# Refining an antibody Fv against a Pedobacter MoaD/ThiS family protein

Target, a MoaD/ThiS family protein from Pedobacter: MKIKMYAVLKDYFPNTLEIASDIKAISELQKVLEDQNPSAKAILKLSRFAVDDAFVSLDFALKGGETISVIPPSSGG

Starting Fv, numbered sequentially along each chain: VH: QVQLQHSGGGLEQPGGSLRISCAASGFSLDDFDTSWVRQAPGKGLQWVSTIFAGDDTTHYADSVRGRFTVSRDTSKNMVYLQMNSLRVEDTALYYCVKLNADESFWGQGTLVTVSS VL: DIQMTQSPATLSVSPGETVTLSCRASQSISKFLAWYRHKAGQAPMILVSGATKLASGAPARFSGSGYGTEFTLTITSLQSEDFAVYYCLQILLIPLTFGQGTKVEVK

Computed backbone of the complex, before any changes:
């Protein structure tokens, strides 16, 4: 699956990550990203996830091969 | 019983092309990602490419990107590796495999030799 | 790319001994690590998936541990078929990367 990082998240991660593993839910993906860069933990917990251009909840089930967008909260800066 | 059966190896010249294949039995390729892994003489294991189940998304090691193409035919339950612009360093035993599975899903391997 | 580093490179031991092999990732791979045994002339065999889960058909003398960047494979009571090369593999991020291998040989 492909993970696209948006806005300030590009300071914490590459713009795109290619994940090969069988990640079952968005909550598991969030944990994986937090483990990759613990400094991003706070912003990741405030971020929204979109699967194929639709926002989804943390318990959204993944089949594999999706494109997932990670969108941090909108702020004045 | 799950099995992966190889075919199509052999000797080729640098710049040549070869297609190797792997037949799955006991399971459907619709249900499993398939990877190619190779081992050159005296070297360790090297990942070559993966084709994902469902959407057929493909990924390649940098050393083969643009030269190799992984594909599958689910109606025949076959995975293929088309190898173009072959180089001597592509000489290896090639395995088709389900990586990180709960049980071992490796084919027997097929030898590809590239020399002038 | 994630580098996987195995240690030791070679381990000389007697049958019946207990050994521990190490694998280190250059960045976190969470639980997404597999261990393989590769005997000459045979296909590699998966021993452990998901860092800690014994693979189906793998002997009970194998166990895996670790999370993040540090992983170990423990082999209790080595058997004759365990004198082989062992590989770790990270499967979190493309490109997938094997460690360079640990050779376990008879003393």
């Amino acid at each position: 699956m492909k993970i696209k990082m948006y806005a300030v998240l590009k300071d914490y991660f590459p713009n795109t990550l290619e994940i090969a593993s069988d990640i079952k839910a968005i909550s598991e993906l969030q944990k994986v990203l937090e483990d990759q860069n613990p400094s991003a933990k706070a912003i990741l917990k405030l971020s929204r996830f979109a699967v194929d251009d639709a926002f989804v909840s943390l318990d959204f089930a993944l089949k594999g091969g999706e494109t997932i967008s990670v969108i941090p909260p909108s702020s004045g800066g | 019983q799950v099995q992966l059966q190889h075919s199509g190896g052999g000797l080729e010249q640098p710049g040549g092309s070869l297609r190797i294949s792997c037949a799955a039995s006991g399971f459907s390729l619709d249900d499993f990602d398939t990877s190619w892994v190779r081992q050159a003489p005296g070297k360790g294991l090297q990942w070559v490419s993966t084709i994902f189940a469902g959407d057929d998304t493909t990924h390649y090691a940098d050393s083969v990107r643009g030269r190799f193409t992984v594909s599958r035919d689910t109606s025949k339950n076959m995975v293929y590796l088309q190898m173009n612009s072959l180089r001597v360093e592509d000489t290896a035993l090639y395995y088709c495999v389900k990586l990180n599975a709960d049980e071992s899903f490796w084919g027997q391997g097929t030898l590809v030799t590239v020399s002038s | 790319d994630i580098q996987m580093t195995q240690s030791p490179a070679t381990l000389s031991v007697s049958p019946g001994e207990t050994v521990t092999l190490s694998c280190r990732a250059s960045q976190s791979i969470s639980k997404f690590l597999a261990w393989y045994r590769h005997k000459a002339g045979q296909a590699p065999m998966i021993l452990v998936s998901g860092a800690t889960k014994l693979a189906s058909g793998a002997p009970a003398r194998f166990s895996g541990s670790g999370y993040g960047t540090e992983f170990t494979l423990t082999i209790t009571s080595l058997q004759s078929e365990d004198f082989a090369v062992y590989y770790c593999l990270q499967i979190l991020l493309i490109p997938l990367t094997f460690g360079q291998g640990t050779k376990v040989e008879v003393k």

All structures and binding outcomes here are computed predictions, not measurements.

## Heavy Phe52 to Glu, light Ile94 to Met

Heavy Phe52 rests against target Ala20. Light Ile94 touches target Glu18 and Ala20, sharing a backbone hydrogen bond with Glu18. With Glu and Met in their places, is this candidate predicted to bind more strongly than the starting design?

Result: No, more weakly, so the starting design stays. No reliable pose emerges, and this pair alone cannot tell us which replacement is responsible.

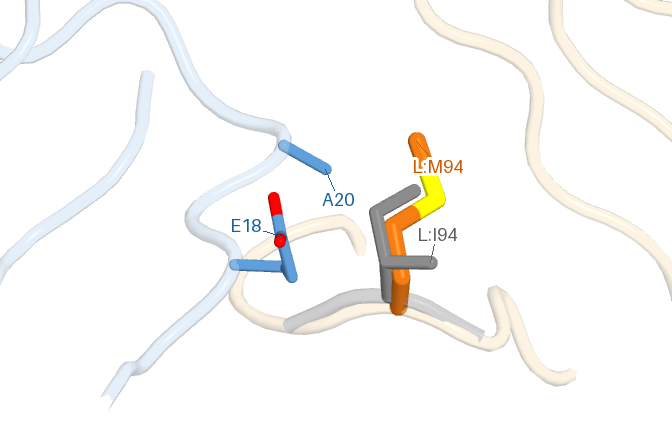
Light Ile94 to Met beside target Glu18 and Ala20, with the old side chain gray, the new one orange and target residues blue. In every panel, a dashed line is a polar contact in that particular model; only those that persist from model to model count as bonds in the text.

## Light Leu92 to Pro

Light Leu92, in CDR-L3, contacts target Val32 and pairs its backbone with that of target Ala20. Is proline a predicted upgrade?

Result: No, a large downgrade, with no dependable pose. Proline lacks an amide hydrogen and restricts the backbone, so it probably disrupts the pairing.

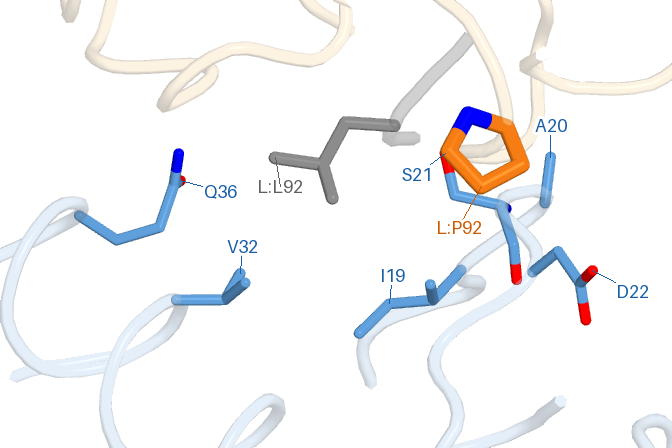
Light Leu92 to Pro, overlaid on the earlier pose, near target Ala20 and Val32.

## Light Ile94 to Met

Now only light Ile94 changes, next to target Glu18 and Ala20. Is the methionine candidate modelled as a poorer binder than the starting design?

Result: No, a better one, and it becomes the best design so far. Met94 only grazes those residues, but heavy His59 gains a hydrogen bond to target Glu18, and light Leu92 reaches target Ile19. The flexible, unbranched side chain may let its neighbors settle.

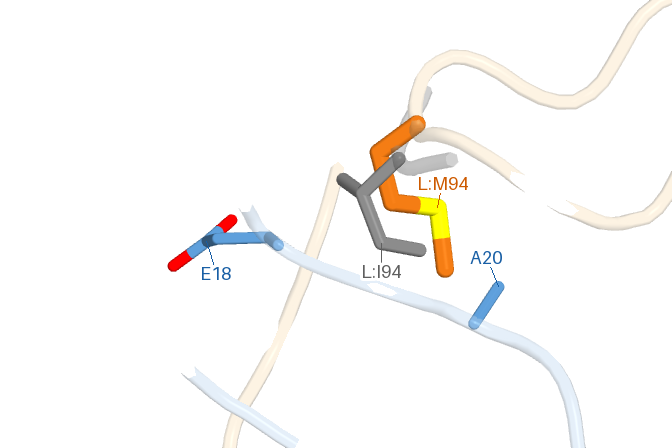
Light Ile94 to Met beside target Glu18 and Ala20.

## Light Ile29 to Val, light Ile91 to Tyr

Light Ile29 hardly reaches target Gln36, while light Ile91 forms backbone hydrogen bonds with target Ser21. Should we expect Val and Tyr to strengthen binding over the best design so far?

Result: Yes, predicted binding is stronger, and both are kept. Val29 stays peripheral. Tyr91 retains the backbone pairing and lies against Ser21, although light Leu92 loses target Ile19. The ring's broad surface may supply the gain, but neither replacement is tested alone.

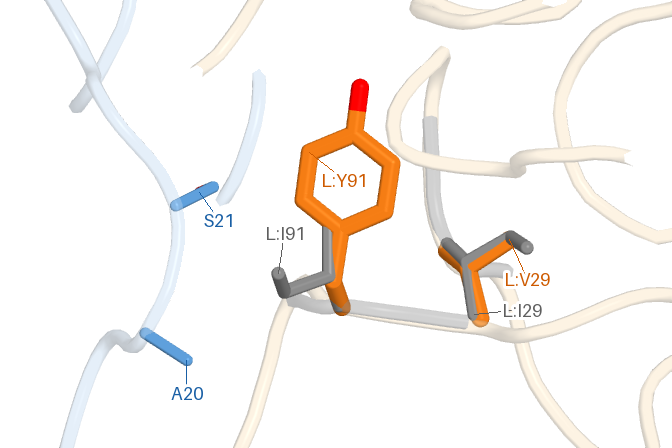
Light Ile91 to Tyr and Ile29 to Val, with target Ala20 and Ser21.

## Light Phe32 to Tyr, light Tyr91 to Ala

Both light-chain rings touch target Ser21, and Phe32 also meets target Ile23. Is adding a hydroxyl at 32 while trimming 91 to alanine a computed upgrade?

Result: No, a downgrade. Tyr32 keeps its packing and adds a hydrogen bond to target Glu28, but Ala91 makes little contact. Target Asp35 loses its bond to light Ser30 and its packing with light Tyr67. Removing the ring at 91 plausibly loosens the fit.

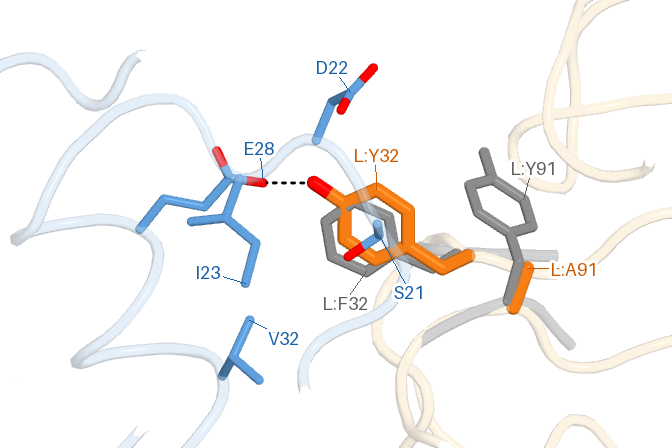
Light Phe32 to Tyr and Tyr91 to Ala near target Ser21, Ile23 and Glu28.

## Heavy Thr58 to Arg, light Phe32 to Tyr

Heavy Thr58 has no consistent target contact, while light Phe32 covers target Ser21 and Ile23. With Arg and Tyr there, is the candidate predicted to be a poorer binder?

Result: No, an equivalent one, and it is not adopted. Arg58 finds no lasting partner. Tyr32 again bonds to target Glu28, but light Lys31 loses its salt bridge to that residue, perhaps an even trade. This points toward Ala91 as the previous candidate's problem.

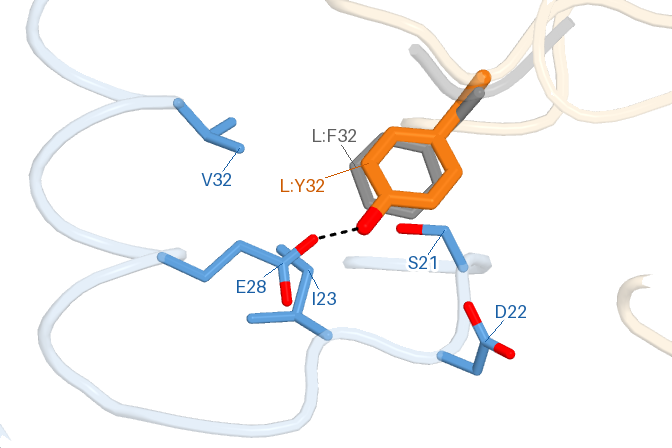
Light Phe32 to Tyr near target Ser21, Ile23 and Glu28.

## Light Ser30 to Met, light Tyr91 to Ser

Light Ser30 hydrogen-bonds to target Asp35, and light Tyr91 leans on target Ser21. Do Met and Ser make a stronger modelled binder?

Result: No, a far weaker one, without a trustworthy pose. Methionine cannot supply serine's hydroxyl bond, and serine lacks tyrosine's surface, so either or both could contribute.

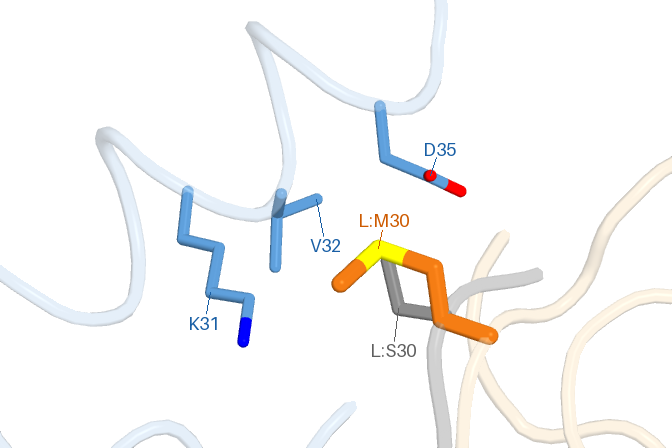
Light Ser30 to Met near target Lys31, Val32 and Asp35.

## Light Ser30 to Gly, light Tyr91 to Ile

Glycine removes the light-chain hydroxyl facing target Asp35, while isoleucine restores the original residue beside target Ser21. Is this pair a predicted upgrade?

Result: No, a steep downgrade, and the pose is uncertain. Earlier designs docked with Ile91, which casts suspicion on glycine loosening CDR-L1, though its effect is not isolated.

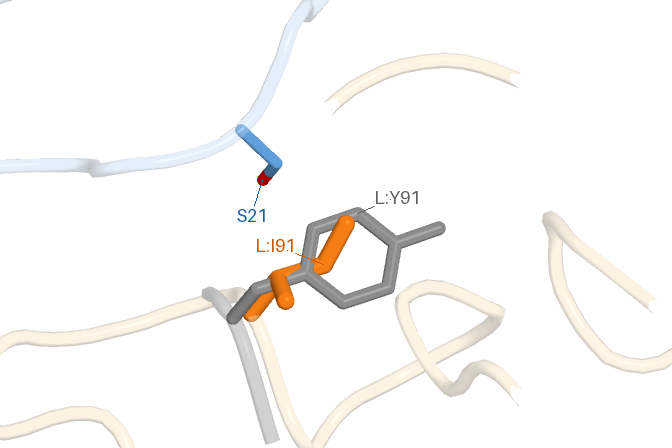
Light Tyr91 to Ile beside target Ser21.

## Light Leu93 to Arg

Light Leu93 sits against target Ile19. Is the arginine candidate expected to bind more poorly than the best design so far?

Result: Yes, much more poorly, and no convincing complex is predicted. A long, charged side chain probably suits this hydrophobic contact badly.

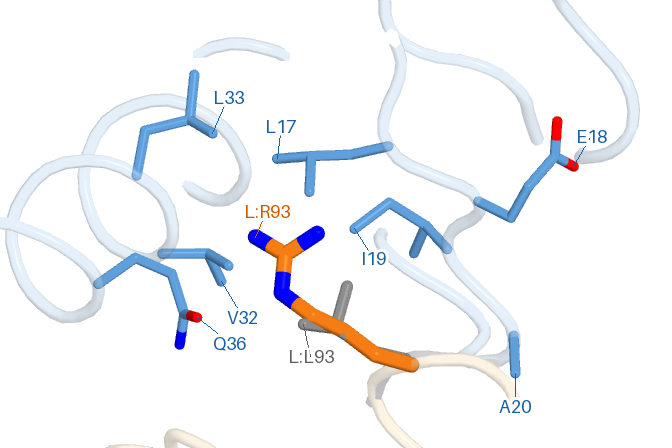
Light Leu93 to Arg, overlaid on the earlier pose, near target Leu17 and Ile19.

## Light Leu93 to Tyr

Tyrosine offers target Ile19 an uncharged ring in place of light Leu93. Is predicted binding stronger?

Result: No, far weaker, again without a reliable pose. Charge is apparently not the only hazard: the ring may be too bulky, or its hydroxyl hard to bury.

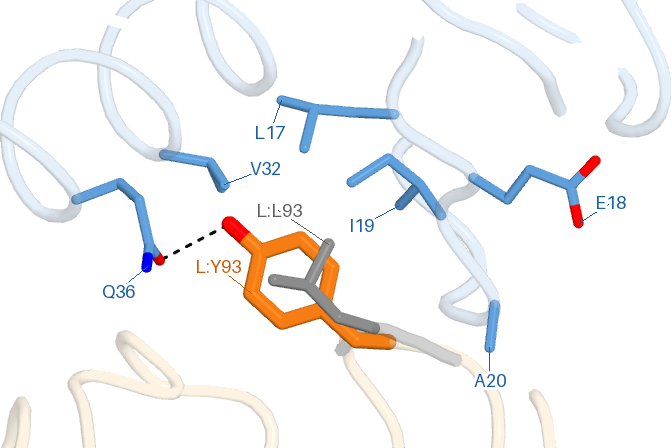
Light Leu93 to Tyr near target Leu17 and Ile19.

## Light Gln27 to Leu

Light Gln27 hydrogen-bonds to target Gln36. Is nonpolar leucine a computed upgrade?

Result: No, more of a sidegrade, so Gln27 stays. Leu27 and light Ser28 now pack against Gln36, and light Leu93 reaches target Leu17. Meanwhile, target Asp35 loses light Ser30's bond and light Tyr67's packing. The gains and losses seem to cancel.

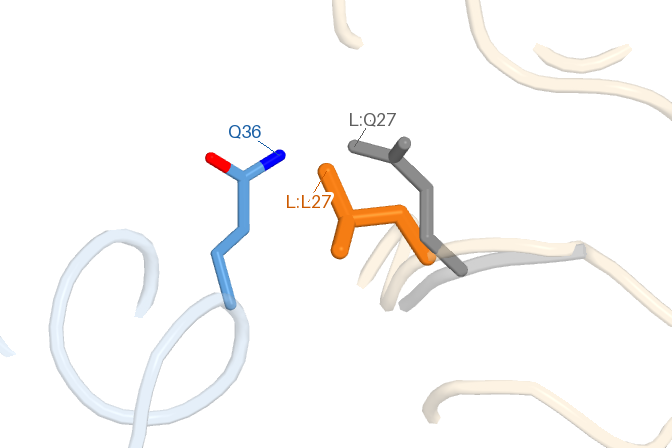
Light Gln27 to Leu beside target Gln36.

## Heavy Ala101 to Gly

Heavy Ala101, in CDR-H3, contacts target Asp22. Does removing its methyl group give a poorer predicted binder?

Result: No, a better one, and the replacement carries forward. Gly101 merely brushes Asp22. Glycine may give the carboxylate more room or relax the loop, though no new contact explains the gain.

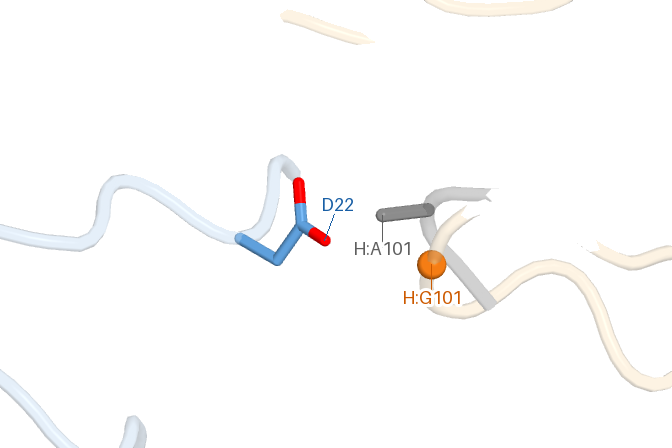
Heavy Ala101 to Gly beside target Asp22.

## Light Leu93 to Asn

Asparagine roughly matches the size of light Leu93, which still touches target Ile19. Is this candidate modelled as a stronger binder?

Result: No, a much weaker one that cannot be placed with confidence. Size alone seems insufficient: together with Arg and Tyr, this suggests the site needs both leucine's shape and its nonpolar character.

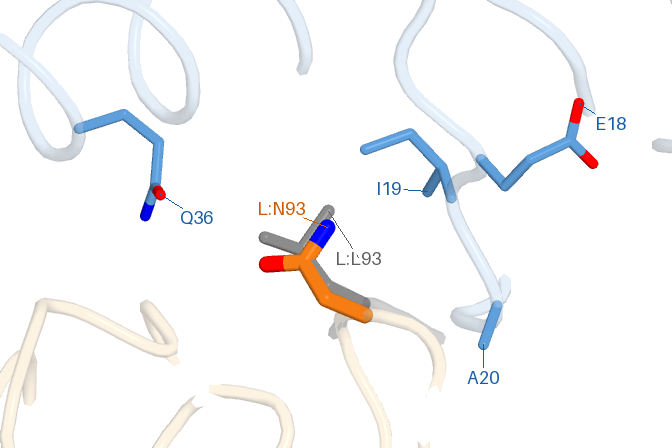
Light Leu93 to Asn, overlaid on the earlier pose, near target Ile19 and Gln36.

## Light Ser28 to Tyr

Light Ser28 touches target Asp35 and makes a backbone hydrogen bond to target Gln36. Is tyrosine a predicted upgrade?

Result: No, a large downgrade. Tyr28 keeps both contacts, but light Gln27 and Ser30 lose their bonds to Gln36 and Asp35. The ring may displace its neighbors. Yet the Leu27 candidate gives up the same bonds without net cost, so they do not fully explain the drop.

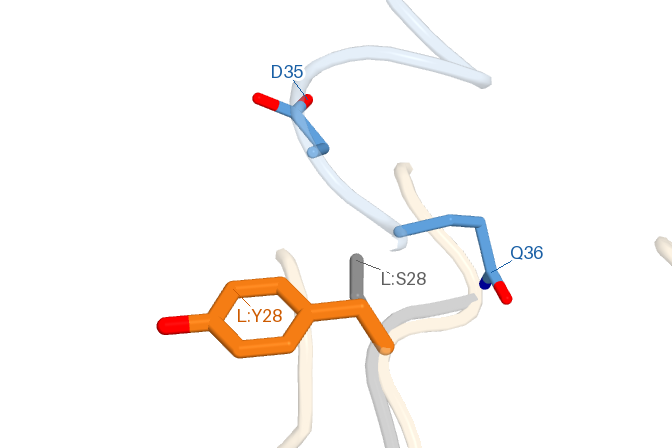
Light Ser28 to Tyr beside target Asp35 and Gln36.

## Heavy Asp33 to Asn

Heavy Asp33 makes only glancing contact with target Ala20. Is the neutral asparagine candidate expected to be a poorer binder?

Result: No, it is predicted to bind better and is kept. Asn33 remains marginal, and heavy Phe52 loses its packing on Ala20, so contacts do not explain the gain. Shedding a negative charge might help near a target stretch bearing Glu18 and Asp22.

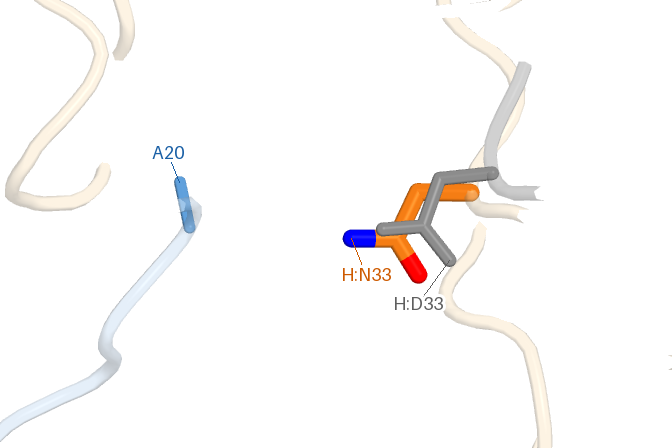
Heavy Asp33 to Asn beside target Ala20.

## What this target wants from a binder

The best design overall combines heavy Asp33 to Asn and Ala101 to Gly with light Ile29 to Val, Ile91 to Tyr and Ile94 to Met. It has a confidently modelled interface and is predicted to bind far better than the start.

Final sequence: VH: QVQLQHSGGGLEQPGGSLRISCAASGFSLDDFNTSWVRQAPGKGLQWVSTIFAGDDTTHYADSVRGRFTVSRDTSKNMVYLQMNSLRVEDTALYYCVKLNGDESFWGQGTLVTVSS VL: DIQMTQSPATLSVSPGETVTLSCRASQSVSKFLAWYRHKAGQAPMILVSGATKLASGAPARFSGSGYGTEFTLTITSLQSEDFAVYYCLQYLLMPLTFGQGTKVEVK

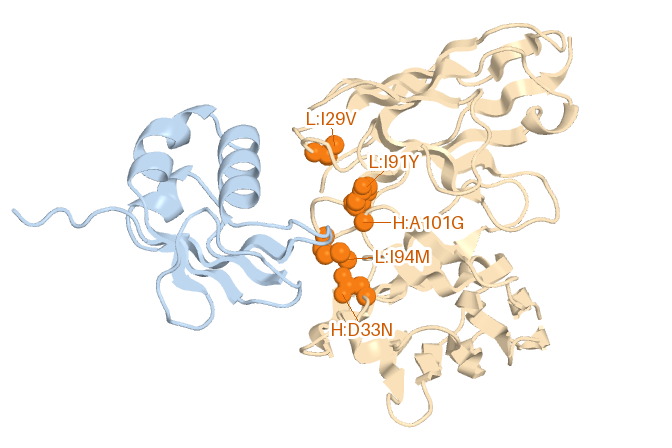
The final complex, with the target pale blue, the binder pale orange and side chains that differ from the start as orange spheres.

The predictions favor an interface carried by the light chain. Light Tyr91, Leu92 and Met94 pair backbone to backbone with target Ser21, Ala20 and Glu18; Met94, though loosely engaged at first, makes this bond in the final model. The favored side chains are probably a ring at 91, leucines at 92 and 93 facing target Val32 and Leu17 or Ile19, and flexible methionine at 94.

Along the target helix, the models favor small serines at light 28 and 30, which join light Tyr67 around target Asp35. Light Lys31 pairs with target Glu28, light 32 accepts Phe or Tyr, and light 27 accepts Gln or Leu. On the heavy chain, His59 rests against target Glu18, with neutral Asn preferred at 33 and Gly at 101.

The predictions argue against proline at light 92, charged, polar or bulky replacements at light 93, a large ring at light 28, and replacing light Ser30 and Tyr91 together.